# Mutations of a minibinder against a Cellulomonas DUF86 protein

The target is a DUF86 domain-containing protein from Cellulomonas, possibly one domain of the full protein. Its binding site is mostly helical and mixes hydrophobic and charged side chains.

Target sequence: MSRDPIDALGVALDHLALMERHRTVGDLAMPVVFDAVCMRLSSAIEALSNVPRDWLDEAFGERWPQIRATRNVIAHVYDQIEEQVIRDVVDRELIELTAGVRRMIDRHAPGLEPELP

Starting binder, 93 residues: NPDEPVPQSERTPEQWRAYLALLDIIRLGVEAVRRIAEEEGDEDAKELLEIIEKFIKSDGDEPPTASELEKIAEYSEKLKDKIKEVAEELAAQ

Predicted starting complex, target first:
Amino acid sequence: MSRDPIDALGVALDHLALMERHRTVGDLAMPVVFDAVCMRLSSAIEALSNVPRDWLDEAFGERWPQIRATRNVIAHVYDQIEEQVIRDVVDRELIELTAGVRRMIDRHAPGLEPELP
Amino acid sequence: NPDEPVPQSERTPEQWRAYLALLDIIRLGVEAVRRIAEEEGDEDAKELLEIIEKFIKSDGDEPPTASELEKIAEYSEKLKDKIKEVAEELAAQ
Repeated sequence: MSRDPIDALGVALDHLALMERHRTVGDLAMPVVFDAVCMRLSSAIEALSNVPRDWLDEAFGERWPQIRATRNVIAHVYDQIEEQVIRDVVDRELIELTAGVRRMIDRHAPGLEPELP
Repeated sequence: NPDEPVPQSERTPEQWRAYLALLDIIRLGVEAVRRIAEEEGDEDAKELLEIIEKFIKSDGDEPPTASELEKIAEYSEKLKDKIKEVAEELAAQ
């Protein structure tokens, strides 16, 4: 319990916003862009691991274990599995994570609602 | 031994594809699998549900066995369209 849960949500959002920027400005076919996106996804998931489990269950339900597992899969199988499959996973995880973090903020920190990505 | 967990570092590409299929099914909706298994009595969905429940209970930390990965590969291919259809029906409610 070494971190304020609201701070952890902010850190997660910062990584997701940078992930979105990398996807929008860069080309995921470029390895350096893909690596940056994967690093941001992993960092966002790690930051979310610092929020209370009840919040994660509320926002993601039974999908949280799957979301956690996706971080390790991408890093391990990048060169063993079709690149398009990995891109589809990344795209969908970004959407799901951003929506879930937004739900947690709306429920637990509504007064801290600046313009977020 | 097909009943022993396959550590992450020892998975073949085919076993990794099966693992990704498991994650994709959970993302699509565990409740859809439950409906197919329980309301339609689909035996393949019942076995898939057992694997999913074990994964969720272990918070994703327990690696699937070789037998489980083989079942995931077979059943996910067979059931994915039905799971998508049921998941979409549930989301429309």

All structures and effects on binding are computational predictions, and none is measured.

Initially, the binder's first helix lies along target Gln66, Ala69, Val73 and Ile81, while its second and third helices meet target Glu62. An acidic binder loop pairs with target Arg53 and Arg68. Mutated residues always belong to the binder, and each mutant is built on and compared with the baseline, the best design so far.

## Lysine in place of Leu23, arginine in place of Ile26

Against the baseline, this pair likely loses heavily on binding. Both original first-helix residues touch target Gln66, and Leu23 also meets target Ala69. The mutant has no reliable placement, perhaps because two charges are costly to bury there.

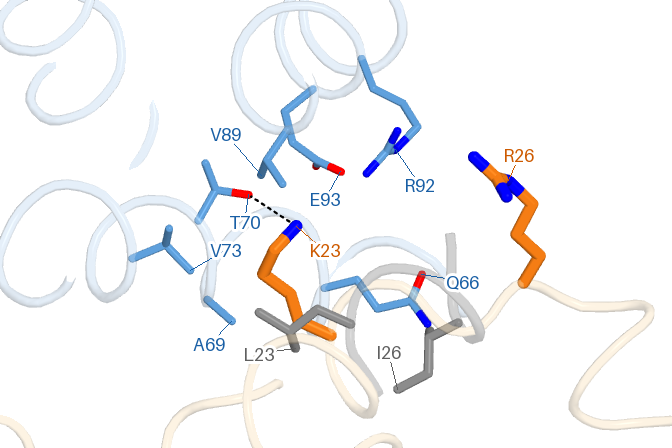
Lysine 23 and arginine 26 near target Gln66 and Ala69, with old side chains gray, new ones orange and target residues blue. The close-ups each come from a single predicted structure, whose polar contacts are dashed; some don't hold up in repeat predictions, and the text doesn't count them.

## Methionine in place of Leu23, leucine in place of Ile56

With these mutations, the binder is predicted to bind much less readily. Leu23 rests against target Gln66 and Ala69, and third-helix Ile56 against target Glu62. Both replacements stay hydrophobic, so the old contacts do not explain why no dependable complex emerges.

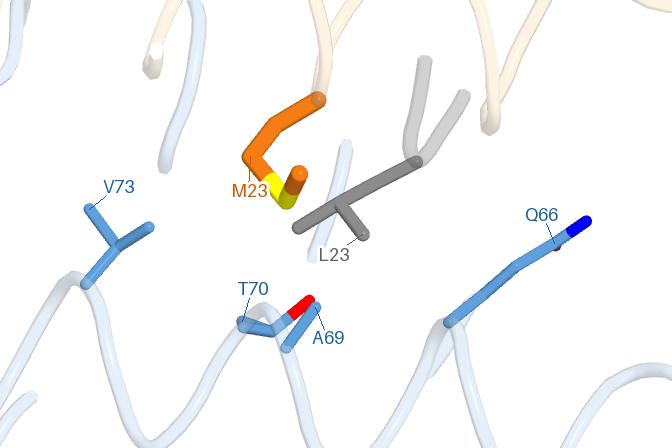
Methionine in place of Leu23, near target Gln66, Ala69, Thr70 and Val73.

## Proline in place of Leu20, alanine in place of Leu28

These mutations likely disfavor complex formation. Position 20 keeps target Ile81 but loses target Val73, and position 28 gives up a marginal contact with target Arg63. The binder shifts, and its Trp16 also leaves Val73. Proline may distort the first helix, though its effect is not isolated.

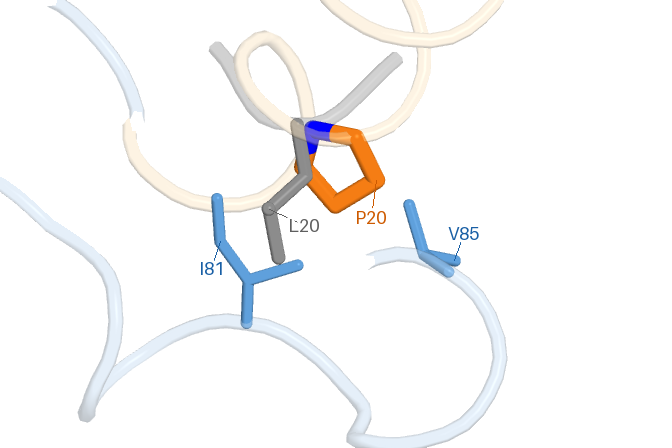
Proline in place of Leu20 near target Ile81 and Val85, with the old binder superposed on the new pose.

## Lysine in place of Leu20, Arg27 and Arg34, proline in place of Ile26

This mutant likely falls far behind the baseline on binding, and its position is unresolved. Lysine brings charge to Leu20's hydrophobic contact with target Val73 and Ile81, and proline may bend the first helix. The other lysines preserve charge where the arginines meet target Arg63, Arg92 and Glu62.

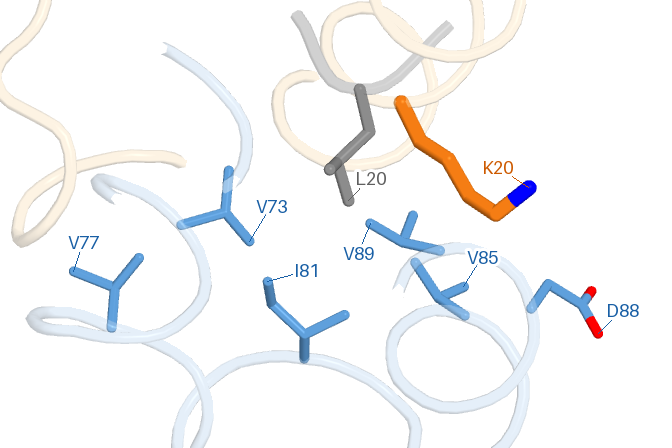
Lysine in place of Leu20, near target Val73, Ile81 and Val85.

## Tyrosine in place of Leu23 and Arg27

The binder is now expected to bind far less readily, with no trustworthy pose. Arg27 lies near the like charge of target Arg92 but also makes a backbone hydrogen bond with target Arg63. Any relief from repulsion may be outweighed by losing that bond or by burying a hydroxyl near target Ala69.

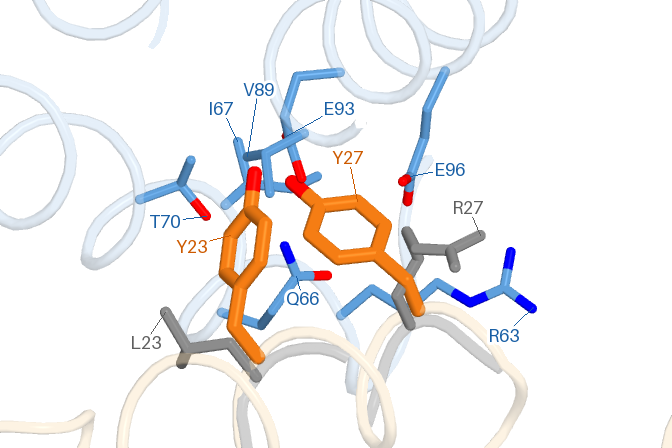
Tyrosines 23 and 27, superposed on the earlier pose near target Arg63, Gln66 and Thr70.

## Threonine in place of Asp24, lysine in place of Leu28, methionine in place of Val30, glutamate in place of Asp59

This combination likely disfavors complex formation strongly and docks uncertainly. Asp24 and Leu28 only graze the target, whereas Val30 touches target Glu62 and loop residue Asp59 forms salt bridges with target Arg53 and Arg68. Glutamate keeps the charge, but its extra length may misalign those bridges.

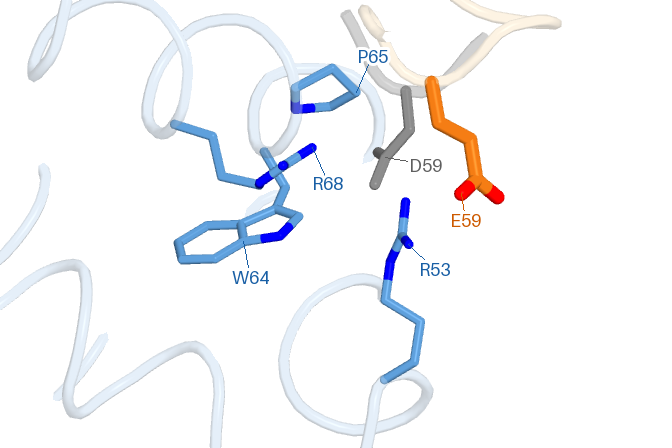
Glutamate in place of Asp59, superposed on the earlier pose near target Arg53 and Arg68.

## Methionine in place of Arg17, tyrosine in place of Leu20 and Phe55, glutamate in place of Leu28

Against the baseline, this set likely loses by a wide margin on binding. Arg17 and Leu20 share target Ile81, and Phe55 covers target Pro65 and Gln66. The tyrosines add hydroxyls to close-fitting contacts, but without a credible pose the cause stays open.

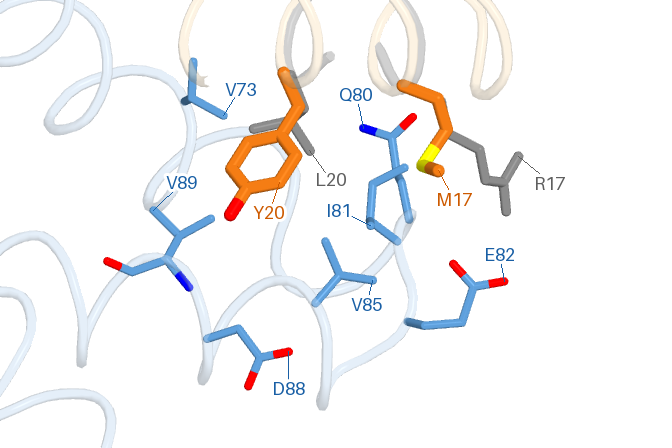
Tyrosine 20 and methionine 17, superposed on the earlier pose near target Val73, Ile81 and Glu82.

## Glutamine in place of Arg17, glutamate in place of Arg34

The modelled binder now binds much less readily and finds no definite position. Arg17 leans on target Ile81, while second-helix Arg34 forms a salt bridge with target Glu62. Reversing the latter charge plausibly turns attraction into repulsion.

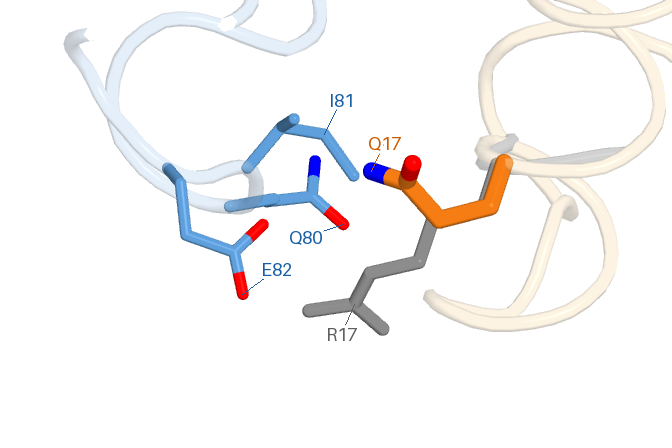
Glutamine in place of Arg17, superposed on the earlier pose near target Gln80, Ile81 and Glu82.

## Lysine in place of Pro13 and Arg17, phenylalanine in place of Leu20, glutamine in place of Leu23

These mutations likely weigh heavily against complex formation, leaving the pose uncertain. Positions 13 and 17 sit by target Ile81. Further along the helix, a rigid ring may fit poorly against target Val73, and glutamine removes hydrophobic cover from target Ala69.

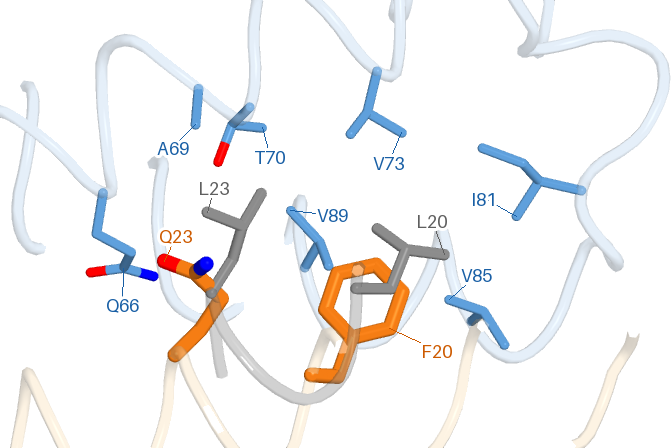
Phenylalanine 20 and glutamine 23 near target Gln66, Ala69, Val73 and Ile81.

## Lysine in place of Pro13, arginine in place of Ala91

Against the baseline, this pair likely wins on binding, and both mutations are carried forward. Pro13, early in the first helix, only brushes target Gln80 and Ile81, whereas the longer lysine lies against Gln80. Fourth-helix position 91 makes no lasting contact before or after. Lysine's reach is a plausible but unisolated explanation.

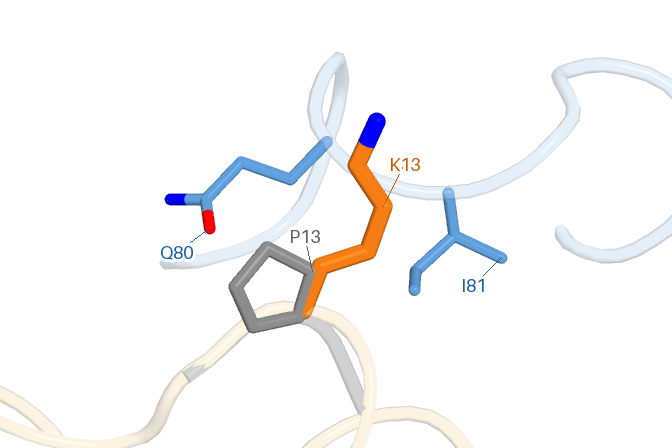
Lysine in place of Pro13, near target Gln80 and Ile81.

## Arginine in place of Lys13, glutamine in place of Arg17, phenylalanine in place of Leu20, proline in place of Asp61

Here the binder is predicted to bind far less readily, without a reliable placement. Proline cannot replace the salt bridge from Asp61 to target Arg68. The other mutations alter contacts around target Val73, Gln80 and Ile81, so the loss may have several sources.

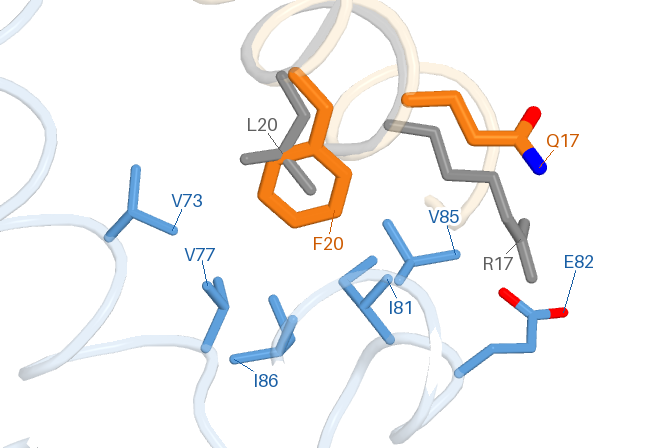
Phenylalanine 20 and glutamine 17, superposed on the earlier pose near target Val73, Ile81 and Glu82.

## Phenylalanine in place of Gln8, isoleucine in place of Leu23, leucine in place of Ile26, glycine in place of Arg27

This set likely disfavors complex formation sharply and yields no convincing pose. Phenylalanine cannot keep Gln8's hydrogen bond to target His76, and the two isomer swaps reshape the surface facing target Gln66. Glycine removes the side chain lying against target Arg92 and Glu96 and may loosen the helix.

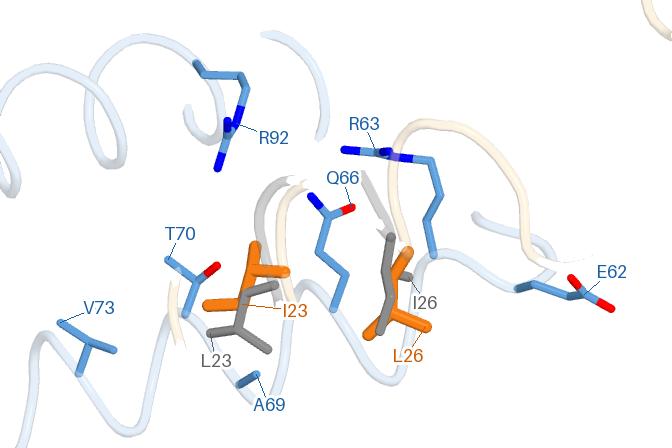
Isoleucine 23 and leucine 26 near target Arg63, Gln66 and Ala69.

## Leucine in place of Gln8, glycine in place of Ser9

This pair likely ties with the baseline on binding and is not retained. In the N-terminal loop, leucine keeps contact with target Asn72 and His76 but gives up the hydrogen bond, while glycine just reaches His76. That bond therefore seems dispensable.

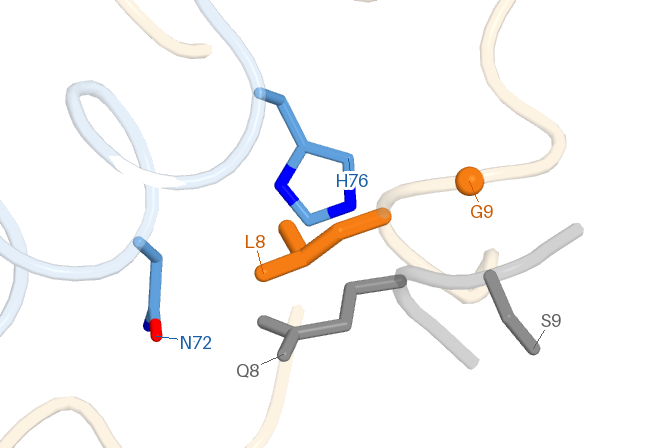
Leucine 8 and glycine 9 near target Asn72 and His76.

## Glutamate in place of Arg17, leucine in place of Ile26, tryptophan in place of Phe55, methionine in place of Ile56

The binder is now expected to bind much less readily. Position 17 loses its faint contact with target Ile81 and Glu82, and position 26 only grazes target Arg63 and Gln66. Tryptophan moves from target Pro65 and Gln66 to Ala69, and position 56 leaves target Glu62. Binder Asp24 also loses its salt bridge with target Arg92, suggesting a generally looser interface.

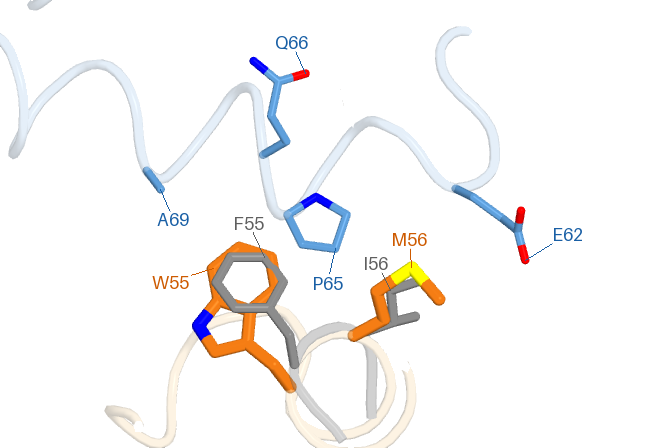
Tryptophan 55 and methionine 56 near target Glu62, Pro65, Gln66 and Ala69.

## Phenylalanine in place of Leu23, glutamine in place of Ile56

These mutations likely disfavor complex formation greatly, with no dependable pose. One enlarges the side chain facing target Gln66 and Ala69, and the other makes the contact with target Glu62 polar. Their effects cannot be separated here.

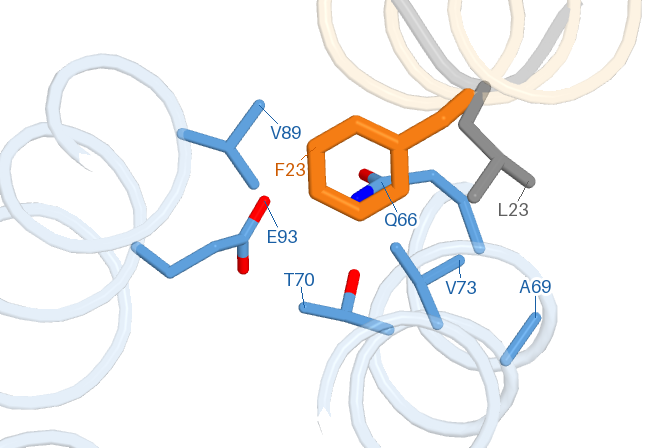
Phenylalanine in place of Leu23, superposed on the earlier pose near target Gln66, Ala69, Thr70 and Val73.

## Proline in place of Phe55, threonine in place of Ile56

Against the baseline, this pair likely loses heavily on binding and cannot be placed with confidence. Both mutations shrink the hydrophobic surface covering target Glu62, Pro65 and Gln66, and proline may also disrupt the third helix.

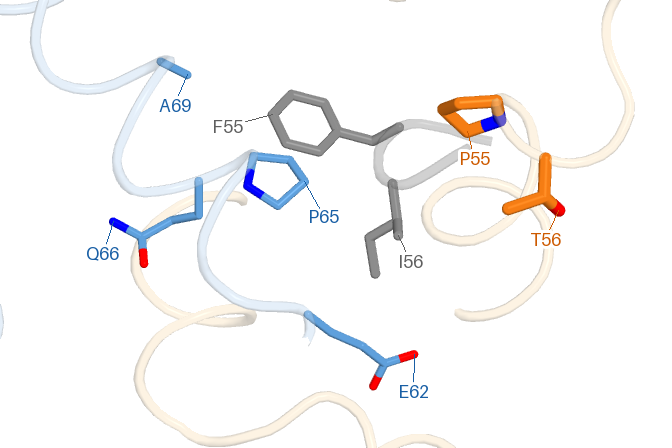
Proline 55 and threonine 56, superposed on the earlier pose near target Glu62, Pro65 and Gln66.

## Leucine in place of Gln8, methionine in place of Arg11

The binder is now predicted to bind more readily, and this mutant becomes the baseline. Leucine again touches target Asn72 and His76 without a hydrogen bond, and loop position 11 has no steady contact in either form. Binder Ile56 gains target Pro65, but several other contacts lapse. Since Leu8 also appears in a tied mutant, methionine may contribute, though the contacts do not show how.

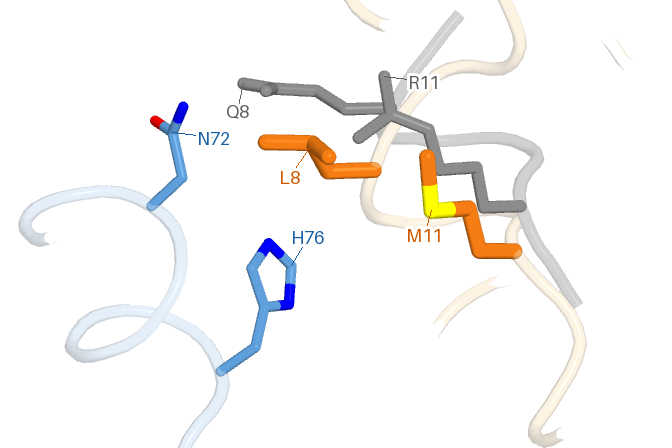
Leucine 8 and methionine 11, with target Asn72 and His76.

## Glycine in place of Ser9, methionine in place of Leu20, phenylalanine in place of Leu23, lysine in place of Glu77

This combination likely favors complex formation and is carried forward. Leu20 touches only target Val73 in the baseline, whereas flexible methionine also reaches target Val85 and Val89. Phenylalanine keeps target Gln66 and Ala69 and adds Thr70 and Val73. Gly9 makes only glancing contacts, and Lys77 no steady one.

Broader hydrophobic coverage probably explains the gain, although no mutation is isolated. The earlier loss with Phe23 may therefore reflect its partner, glutamine at position 56, or the different background.

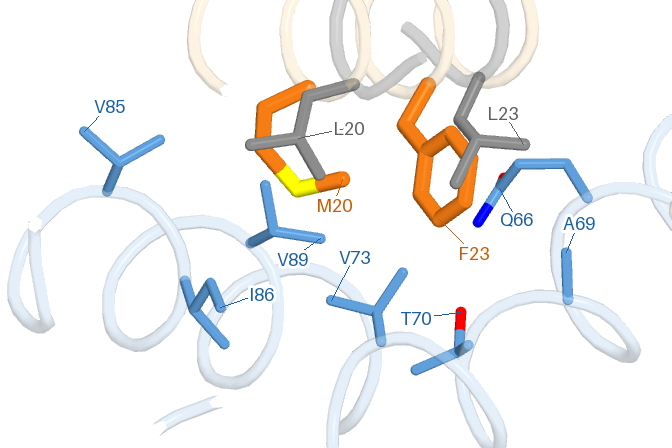
Phenylalanine 23 and methionine 20 near target Ala69, Thr70, Val73, Val85 and Val89.

## Isoleucine in place of Met11, arginine in place of Lys13

This pair likely falls far short of the baseline on binding. Lys13 forms a salt bridge with target Glu82 in the baseline, and Met11 skims target Gln80, but neither replacement holds a contact. Binder Met20 also loses target Val73 and Val85. Preserving charge is apparently not enough to keep this end seated.

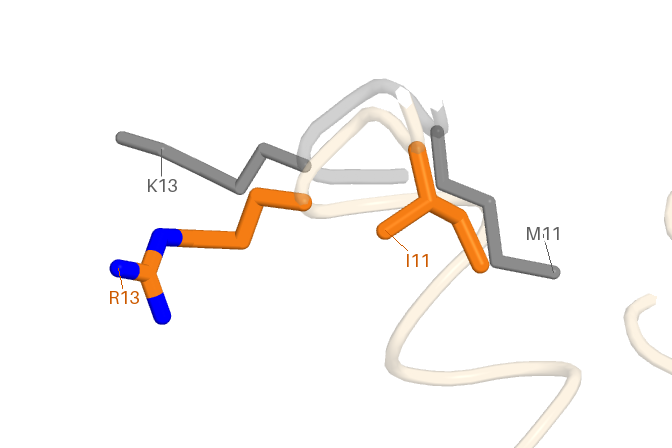
Arginine 13 and isoleucine 11, with the old binder superposed on the new pose and no target residue close enough to draw.

## The best design and what the target favors

The best design carries Leu8, Gly9, Met11, Lys13, Met20, Phe23, Lys77 and Arg91. It is predicted to bind far better than the start, with a confidently modelled interface.

Final sequence: NPDEPVPLGEMTKEQWRAYMALFDIIRLGVEAVRRIAEEEGDEDAKELLEIIEKFIKSDGDEPPTASELEKIAEYSKKLKDKIKEVAEELRAQ

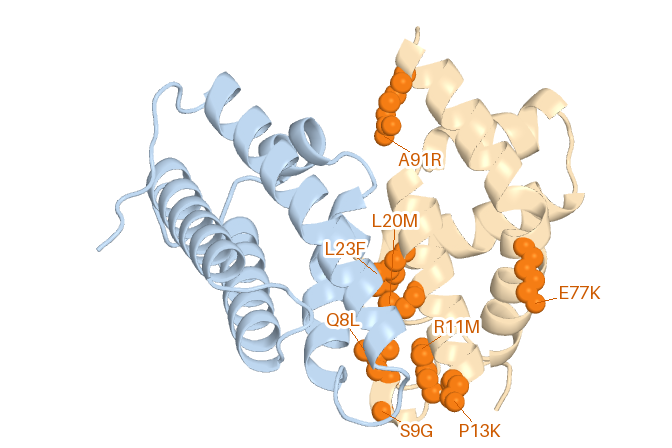
The final complex, with the target pale blue, the binder pale orange and side chains differing from the start as orange spheres.

The predictions favor a hydrophobic first-helix face centered on target Val73. Binder Trp16, Tyr19, Met20 and Phe23 surround it, with flexible Met20 extending to target Val85 and Val89 and aromatic Phe23 covering target Gln66, Ala69 and Thr70. Binder Ile26, Val30, Phe55 and Ile56 continue the nonpolar surface toward target Glu62 and Pro65, while Leu8 meets target Asn72 and His76.

Around this core, the predictions favor complementary charges. Binder Lys13 and Arg17 pair with target Glu82, Arg34 with target Glu62, and Asp24 with target Arg92. Binder Asp59 and Asp61 both engage target Arg68, and Asp59 also reaches target Arg53.

They disfavor mutants with proline or glycine within the contacting helices, charged or polar residues at binder positions 20 and 23, or disrupted salt bridges. Every mutant altering binder position 26, 55 or 56 also fares much worse, even with conservative replacements. Because mutations always come in groups, these preferences remain inferences about individual positions.